# Nanobody recognition of a Chitinophagaceae lipocalin

The target is a lipocalin family protein from Chitinophagaceae: MKKMILSMVAFAALVYSCSKDDDKDSTNELIVGKWSMESQYRNVVTNNVGKRDTTKFPAGIQTWEFTSNGKAYIYVMTAGGAARDTGDYSISGSNVIIKQKALADTFKLVTISSSSLQAYKKLISSSTKYTEYWFNYKKQ

The starting nanobody, numbered sequentially along its chain, is: QVQLVESGGGLVQPGGRLRLSCAASGFTLSLYLMQWYRQSPGTERELVAAIQPRSTSTDYGDSVKGRFTISRDNAKTTVYLEMNSLKPEDTATYYCSAWRRSMLYWGRGTQVTVSS

Predicted structure:
């Protein structure tokens, strides 16, 4: 196993702490459109020991679409064809919040530009176990 | 947290059969669209099979239809892929995936090798 994985976490934290694209209005403008998932980085932490992996995706496996009127669409390619789910979204600081019925998912926008977006989410299982995700999207 | 662990891969002769298992934890399996994907060296991931949430409704990629069967056992929190009449073209790493709402989850894969 490469020790570079721990260094990558440190680099991600530096990017995370330095990332400040534009003000809230600029993020609201930049996010509008379709975003194809390119890859994800996952860190599964158990008792302070992380197990990390990276997955790369072909275009079209998963897409986020955000409209100018606050709608969110999530597309997933399946063996039976494309599946779509719908919701609303909002921007709060550096977070995008996707609400589907009574449930909401919050993602930290680590970076966003006219061509790429990195989102972060931490899922806590217990006091000693959690999973961190970094999702890398490219604008269609 | 969602974890998916594939097993049951191995080396098999053409015409043989294998059963893959995807042990799932951290979520209610019946609420998720569960899928199998595969990837051979030098190729992109191919959609193999899907099973709908709360259902036994299934779909298959053209290359495996009639030979592979996906199923779900909610009590054992496990998804299966029964593979019959295996061909060298089925050689790949097989991945389990789960989808509900805004996120898509993946396992680390299990290797299937069909060698003549």
């Amino acid at each position: 196993m490469k020790k570079m994985i721990l260094s990558m976490v440190a680099f991600a934290a530096l990017v995370y702490s330095c990332s400040k694209d534009d003000d809230k209005d600029s993020t609201n403008e930049l996010i509008v459109g379709k975003w194809s998932m390119e890859s994800q980085y996952r860190n599964v932490v158990t008792n302070n020991v992380g197990k990390r992996d990276t997955t790369k995706f072909p275009a079209g496996i998963q897409t986020w679409e955000f409209t100018s009127n606050g709608k969110a669409y999530i597309y997933v390619m399946t063996a039976g064809g494309a599946a779509r789910d719908t919701g609303d979204y909002s921007i709060s600081g550096s977070n995008v919040i996707i609400k589907q019925k009574a449930l909401a998912d919050t993602f930290k926008l680590v970076t966003i530009s006219s061509s790429s977006l990195q989102a972060y989410k931490k899922l806590i299982s217990s006091s000693t176990k959690y999973t961190e995700y970094w999702f890398n999207y490219k604008k269609q | 947290q969602v974890q998916l662990v594939e097993s049951g891969g191995g080396l098999v002769q053409p015409g043989g059969r294998l059963r893959l298992s995807c042990a799932a934890s951290g979520f209610t399996l019946s609420l998720y669209l569960m899928q199998w994907y595969r990837q051979s060296p030098g190729t992109e991931r191919e959609l193999v099979a899907a099973i709908q949430p709360r259902s036994t409704s299934t779909d298959y990629g053209d290359s495996v239809k009639g030979r592979f069967t996906i199923s779900r056992d909610n009590a054992k929190t496990t998804v299966y892929l029964e593979m019959n009449s295996l061909k060298p073209e089925d050689t790949a790493t097989y991945y389990c995936s789960a989808w509900r709402r805004s996120m898509l989850y993946w396992g680390r894969g299990t290797q299937v090798t069909v060698s003549s």

All structures and outcomes here are computed rather than measured, and real binding may differ.

## 1. Positions 33, 59, 100 and 101

The nanobody's mutations are Leu33 to Tyr, Asp59 to Lys, Arg100 to Gly and Arg101 to Val. Leu33 touches target Thr78, Asp59 meets target Ala79 and Gly80, Arg100 grazes target Leu103, and Arg101 forms a salt bridge with target Asp105. Predicted binding is greatly reduced, and no reliable complex emerges. Losing the salt bridge may contribute.

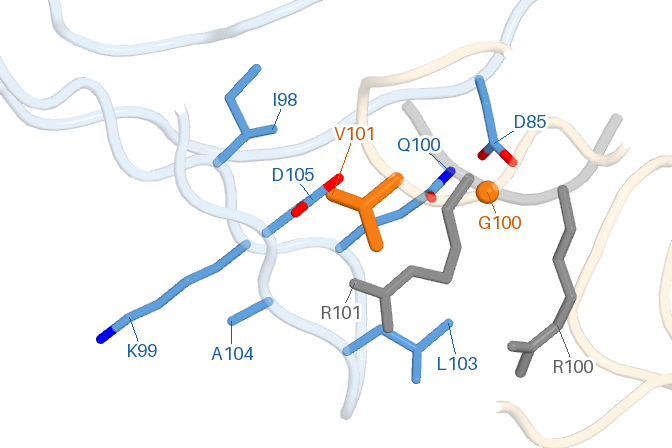
Arg101 to Val and Arg100 to Gly, with old side chains gray, new ones orange, and target residues, including Leu103 and Asp105, blue. Dashes in these pictures mark polar contacts in a single prediction; the discussion ignores those that don't recur across predictions.

## 2. Positions 50 and 105

Ala50 to Val alters a light contact with target Ala79, and Tyr105 to Pro removes a ring resting on target Tyr133. The design underperforms badly in silico, its placement uncertain. Proline may distort the CDR3 backbone.

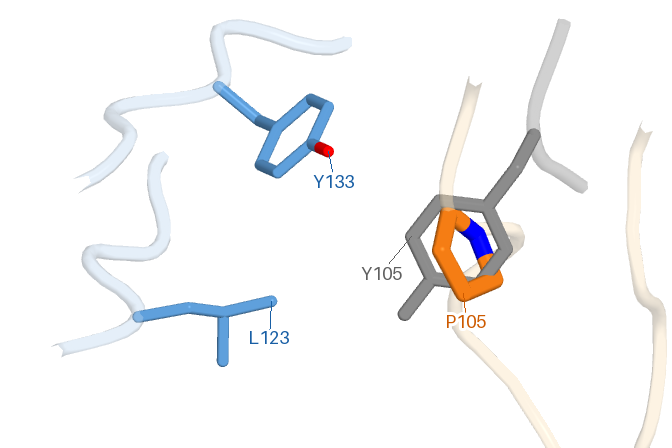
Tyr105 to Pro beside target Leu123 and Tyr133.

## 3. Positions 59, 99, 102 and 105

This design combines Asp59 to Leu, Trp99 to Phe, Ser102 to Arg and Tyr105 to Arg. Trp99 covers target Ile74, Val76, Ala83 and Asp85, while Ser102 hydrogen-bonds to target Asp105. Predicted binding is sharply reduced, leaving no dependable structure. Arginine may crowd serine's site, and phenylalanine may cover too little surface.

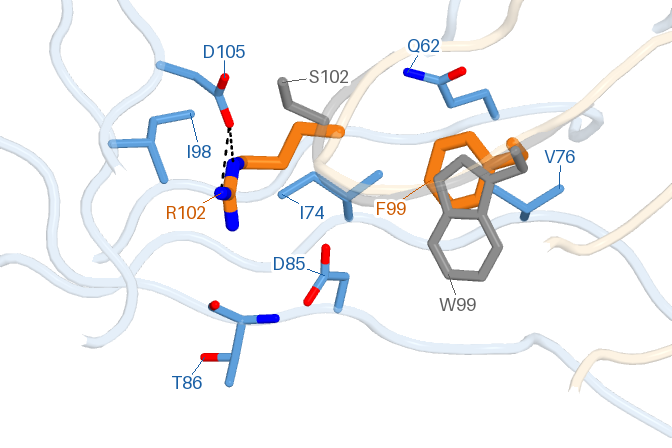
Ser102 to Arg and Trp99 to Phe near target Ile74, Val76 and Asp105.

## 4. Position 50

Ala50 to Val now comes alone, where alanine just reaches target Ala79. It outperforms the starting nanobody in silico and is kept. Valine lies against target Thr78 and Ala79, probably filling space beside this loop, although binder Asp59 loses its Ala79 contact. This points to proline as the liability in design 2.

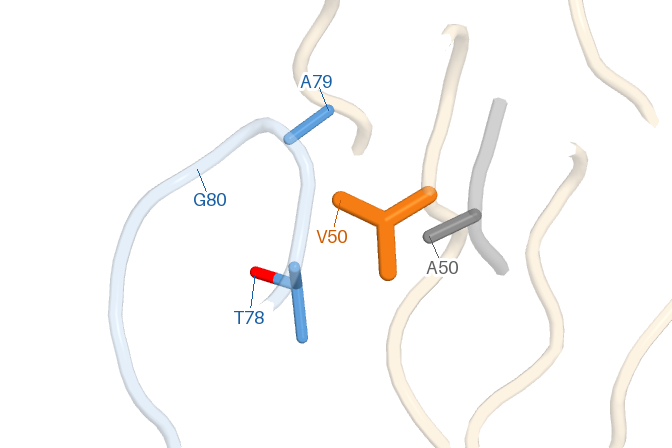
Ala50 to Val beside target Thr78, Ala79 and Gly80.

## 5. Positions 101 and 102

Arg101 to Glu and Ser102 to Asp replace two polar partners of target Asp105. Against the best design so far, predicted binding is greatly reduced. No trustworthy pose results, but the new carboxylates would plausibly be repelled by Asp105.

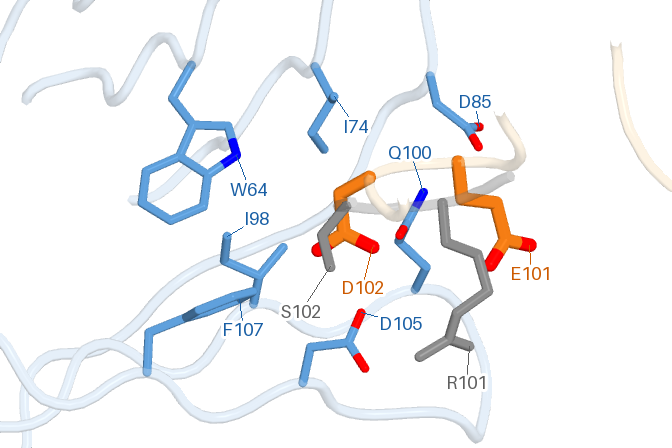
Arg101 to Glu and Ser102 to Asp, laid onto the earlier pose near target Asp85 and Asp105.

## 6. Position 104

Leu104 to Trp enlarges a residue touching target Phe57, Ile61 and Gln62. In silico, the design underperforms by a wide margin. Tryptophan reaches target Met37 and Val76 but leaves Phe57, and binder Leu33 and Gln35 lose their packing against target Thr78. The bulky ring may unsettle neighboring contacts.

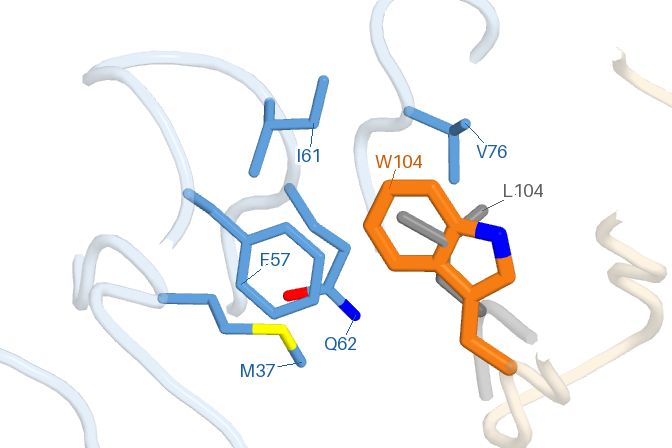
Leu104 to Trp among target Met37, Phe57, Ile61, Gln62 and Val76.

## 7. Positions 59 and 101

Asp59 to His changes a contact with target Gly80; Arg101 to Val replaces the partner of target Gln100, Leu103 and Asp105. Predicted binding is reduced. The nanobody shifts, setting His59 against target Thr78 and Gly81 through Ala83, and Val101 against target Thr86 and Ile98. These contacts apparently cannot offset losing the salt bridge and binder Gln35's hydrogen bond to target Met77.

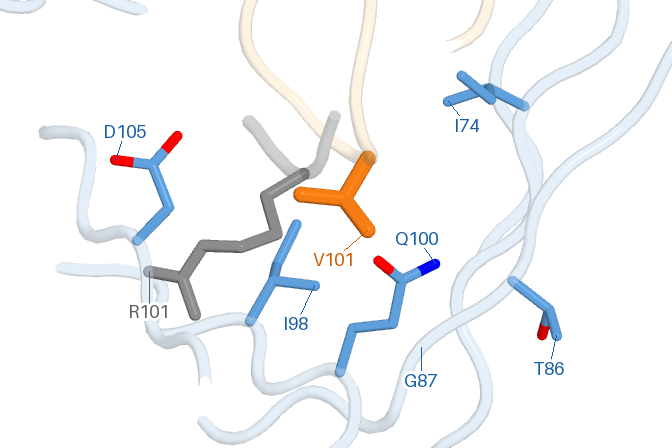
Arg101 to Val near target Thr86, Ile98 and Asp105, with the old binder laid onto the new pose.

## 8. Positions 50 and 102

Val50 to Ile adds bulk beside target Thr78 and Ala79, and Ser102 to Gly removes a side chain touching target Asp105 and Phe107. The pair strongly underperforms in silico and cannot be placed reliably. Glycine may loosen CDR3, or isoleucine may crowd the target loop.

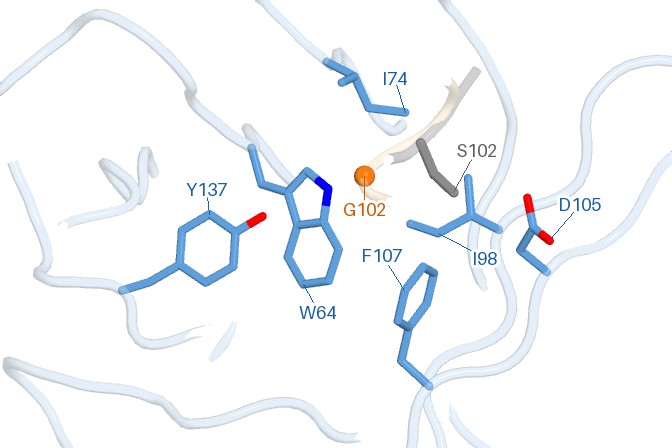
Ser102 to Gly near target Trp64, Asp105 and Phe107.

## 9. Position 105

Tyr105 to Phe takes the hydroxyl off the ring touching target Tyr133. Predicted binding is greatly reduced. Phenylalanine keeps that contact and adds target Leu123, while binder Met103 and Leu104 lose target Tyr133 and Gln62, respectively. With other contacts gained, the size of the drop is unexplained.

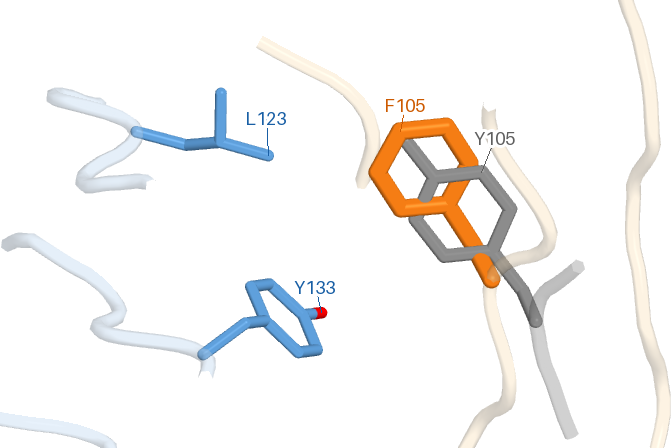
Tyr105 to Phe beside target Leu123 and Tyr133.

## 10. Positions 59 and 105

Asp59 to Ser and Tyr105 to Thr shrink residues touching target Gly80 and Tyr133. Predicted binding is essentially unchanged, and neither mutation is kept. Both new residues only skim the target, while binder Gln3 gains a hydrogen bond to target Lys129. An aromatic ring at 105 appears dispensable.

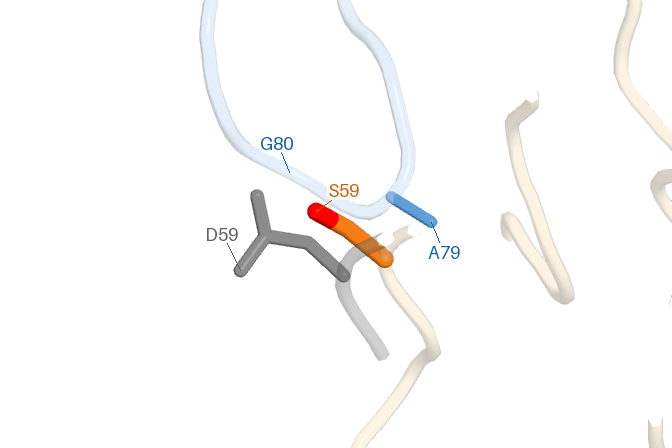
Asp59 to Ser beside target Ala79 and Gly80.

## 11. Positions 101 and 103

Arg101 to Tyr replaces the salt bridge partner, and Met103 to Val shortens a residue nestled among target Phe107, Lys121, Tyr133 and Phe135. The design underperforms severely in silico, without a credible pose. Lost charge and shorter hydrophobic reach could both matter.

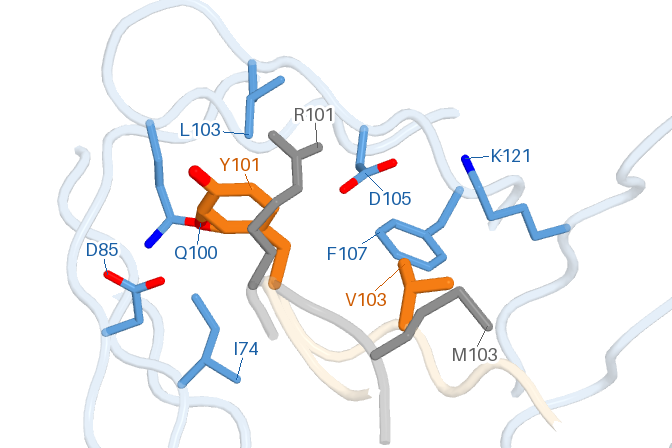
Arg101 to Tyr and Met103 to Val near target Asp105, Phe107 and Lys121.

## 12. Positions 33, 50, 101 and 104

Leu33 to Val and Val50 to Tyr alter contacts with target Thr78, while Arg101 to Leu and Leu104 to Gln alter those with target Asp105 and Ile61, respectively. Predicted binding is heavily reduced and the geometry uncertain. The salt bridge is again missing, though no single cause can be isolated.

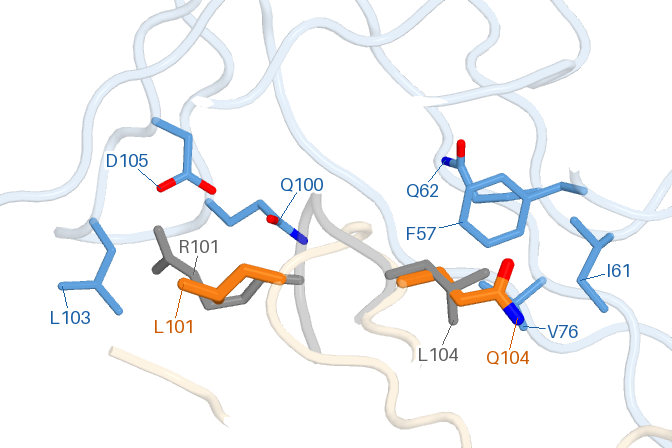
Arg101 to Leu and Leu104 to Gln, laid onto the earlier pose near target Ile61 and Asp105.

## 13. Positions 52 and 102

Gln52 to Tyr changes a residue with no lasting contact, and Ser102 to Ala removes the hydroxyl bonded to target Asp105. This outperforms the best design so far in silico, and both mutations carry forward. Tyr52 brushes target Thr78 and Gly80. Ala102 retains serine's packing, adds target Ile98, and makes backbone hydrogen bonds with target Gln62 and Trp64. A methyl group may suit this partly hydrophobic site, although Tyr52 could share the credit.

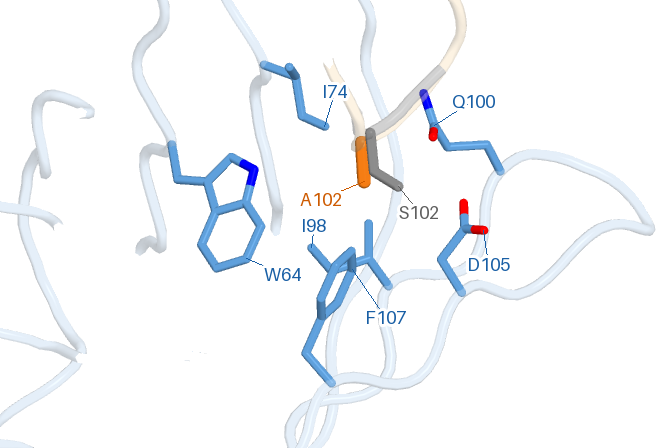
Ser102 to Ala among target Trp64, Ile98, Asp105 and Phe107.

## 14. Positions 54, 99, 102 and 104

The mutations are Arg54 to Asp, Trp99 to Phe, Ala102 to Gly and Leu104 to Ile. Arg54 has no consistent partner; the others touch target residues including Val76, Ile98 and Gln62, respectively. Predicted binding is steeply reduced, with no well-defined complex. Thinner CDR3 packing is a possible cause.

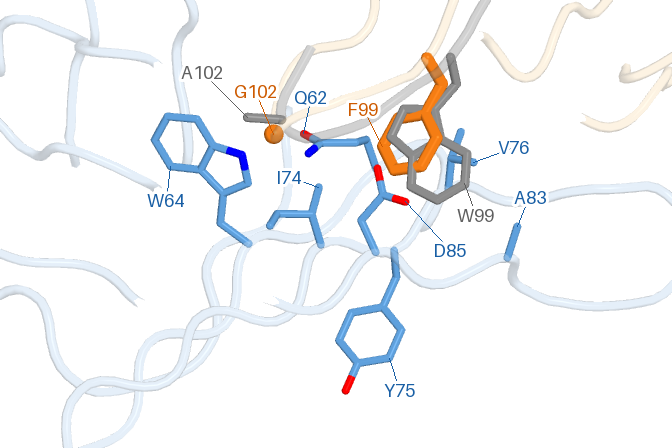
Trp99 to Phe and Ala102 to Gly near target Trp64, Ile74 and Val76.

## 15. Positions 31, 59, 103 and 105

Leu31 to Ser, Asp59 to Asn, Met103 to Phe and Tyr105 to Gln come together. Leu31 lacks a stable contact, Asp59 touches target Gly80, Met103 meets the target's aromatic cluster, and Tyr105 rests on target Leu123 and Tyr133. Predicted binding is improved, and all four are kept.

Phe103 contacts target Asp105, Phe107, Lys121, Leu123 and Phe135, and binder Arg101 gains a hydrogen bond to the backbone of target Ala104. Ser31 remains unengaged, Asn59 keeps the Gly80 contact, and Gln105 touches only lightly. Aromatic packing by Phe103 is a plausible explanation, but it is not tested alone.

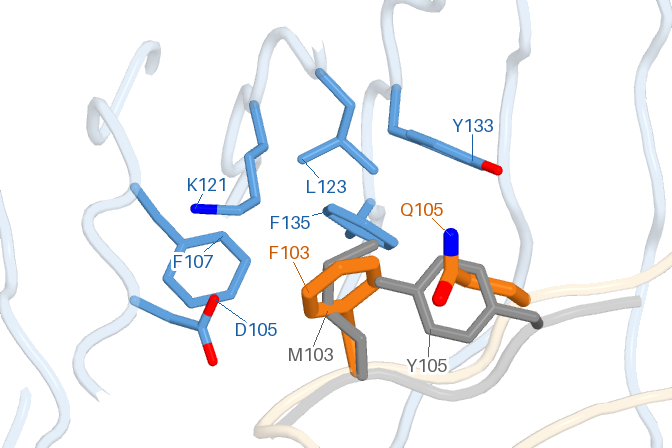
Met103 to Phe and Tyr105 to Gln near target Phe107, Leu123, Tyr133 and Phe135.

## 16. Positions 52 and 102

Tyr52 to Asn changes a glancing contact with target Thr78 and Gly80, and Ala102 to Tyr enlarges the residue against target Ile98, Asp105 and Phe107. The design greatly underperforms in silico and yields no convincing pose. Tyrosine is probably too large for alanine's site.

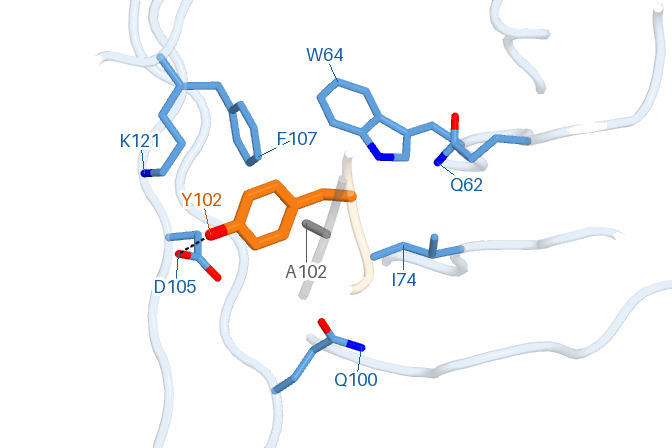
Ala102 to Tyr near target Trp64, Asp105 and Phe107.

## What the predictions favor

Design 15 is the best overall, with a confidently modelled interface and predicted binding greatly improved over the start: QVQLVESGGGLVQPGGRLRLSCAASGFTLSSYLMQWYRQSPGTERELVAVIYPRSTSTNYGDSVKGRFTISRDNAKTTVYLEMNSLKPEDTATYYCSAWRRAFLQWGRGTQVTVSS

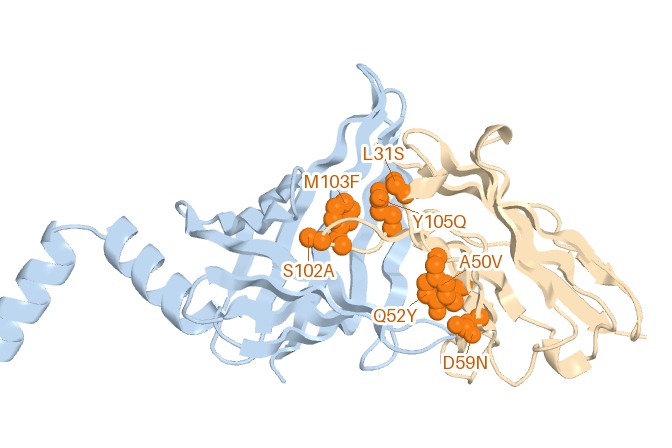
The final complex, with the target pale blue, the binder pale orange and mutated side chains as orange spheres.

The predictions favor an interface carried largely by CDR3: a broad aromatic Trp99 over target Ile74 and Val76, a positive Arg101 paired with target Asp105, a small Ala102, and a large hydrophobic Phe103 beside target Phe107 and Phe135. These preferences are inferred from combined mutations. Only Val50 improves predicted binding alone, joining binder Leu33, Gln35 and Leu47 around target Thr78. In the framework, Trp106 rests on target Phe57 and Arg108 pairs with target Asp53, though neither is varied.

Binder positions 59 and 105 accept modest, neutral polar residues. The predictions argue against acidic residues facing target Asp105, replacing Arg101, shrinking Trp99, glycine or bulk at 102, tryptophan at 104, and proline or phenylalanine at 105.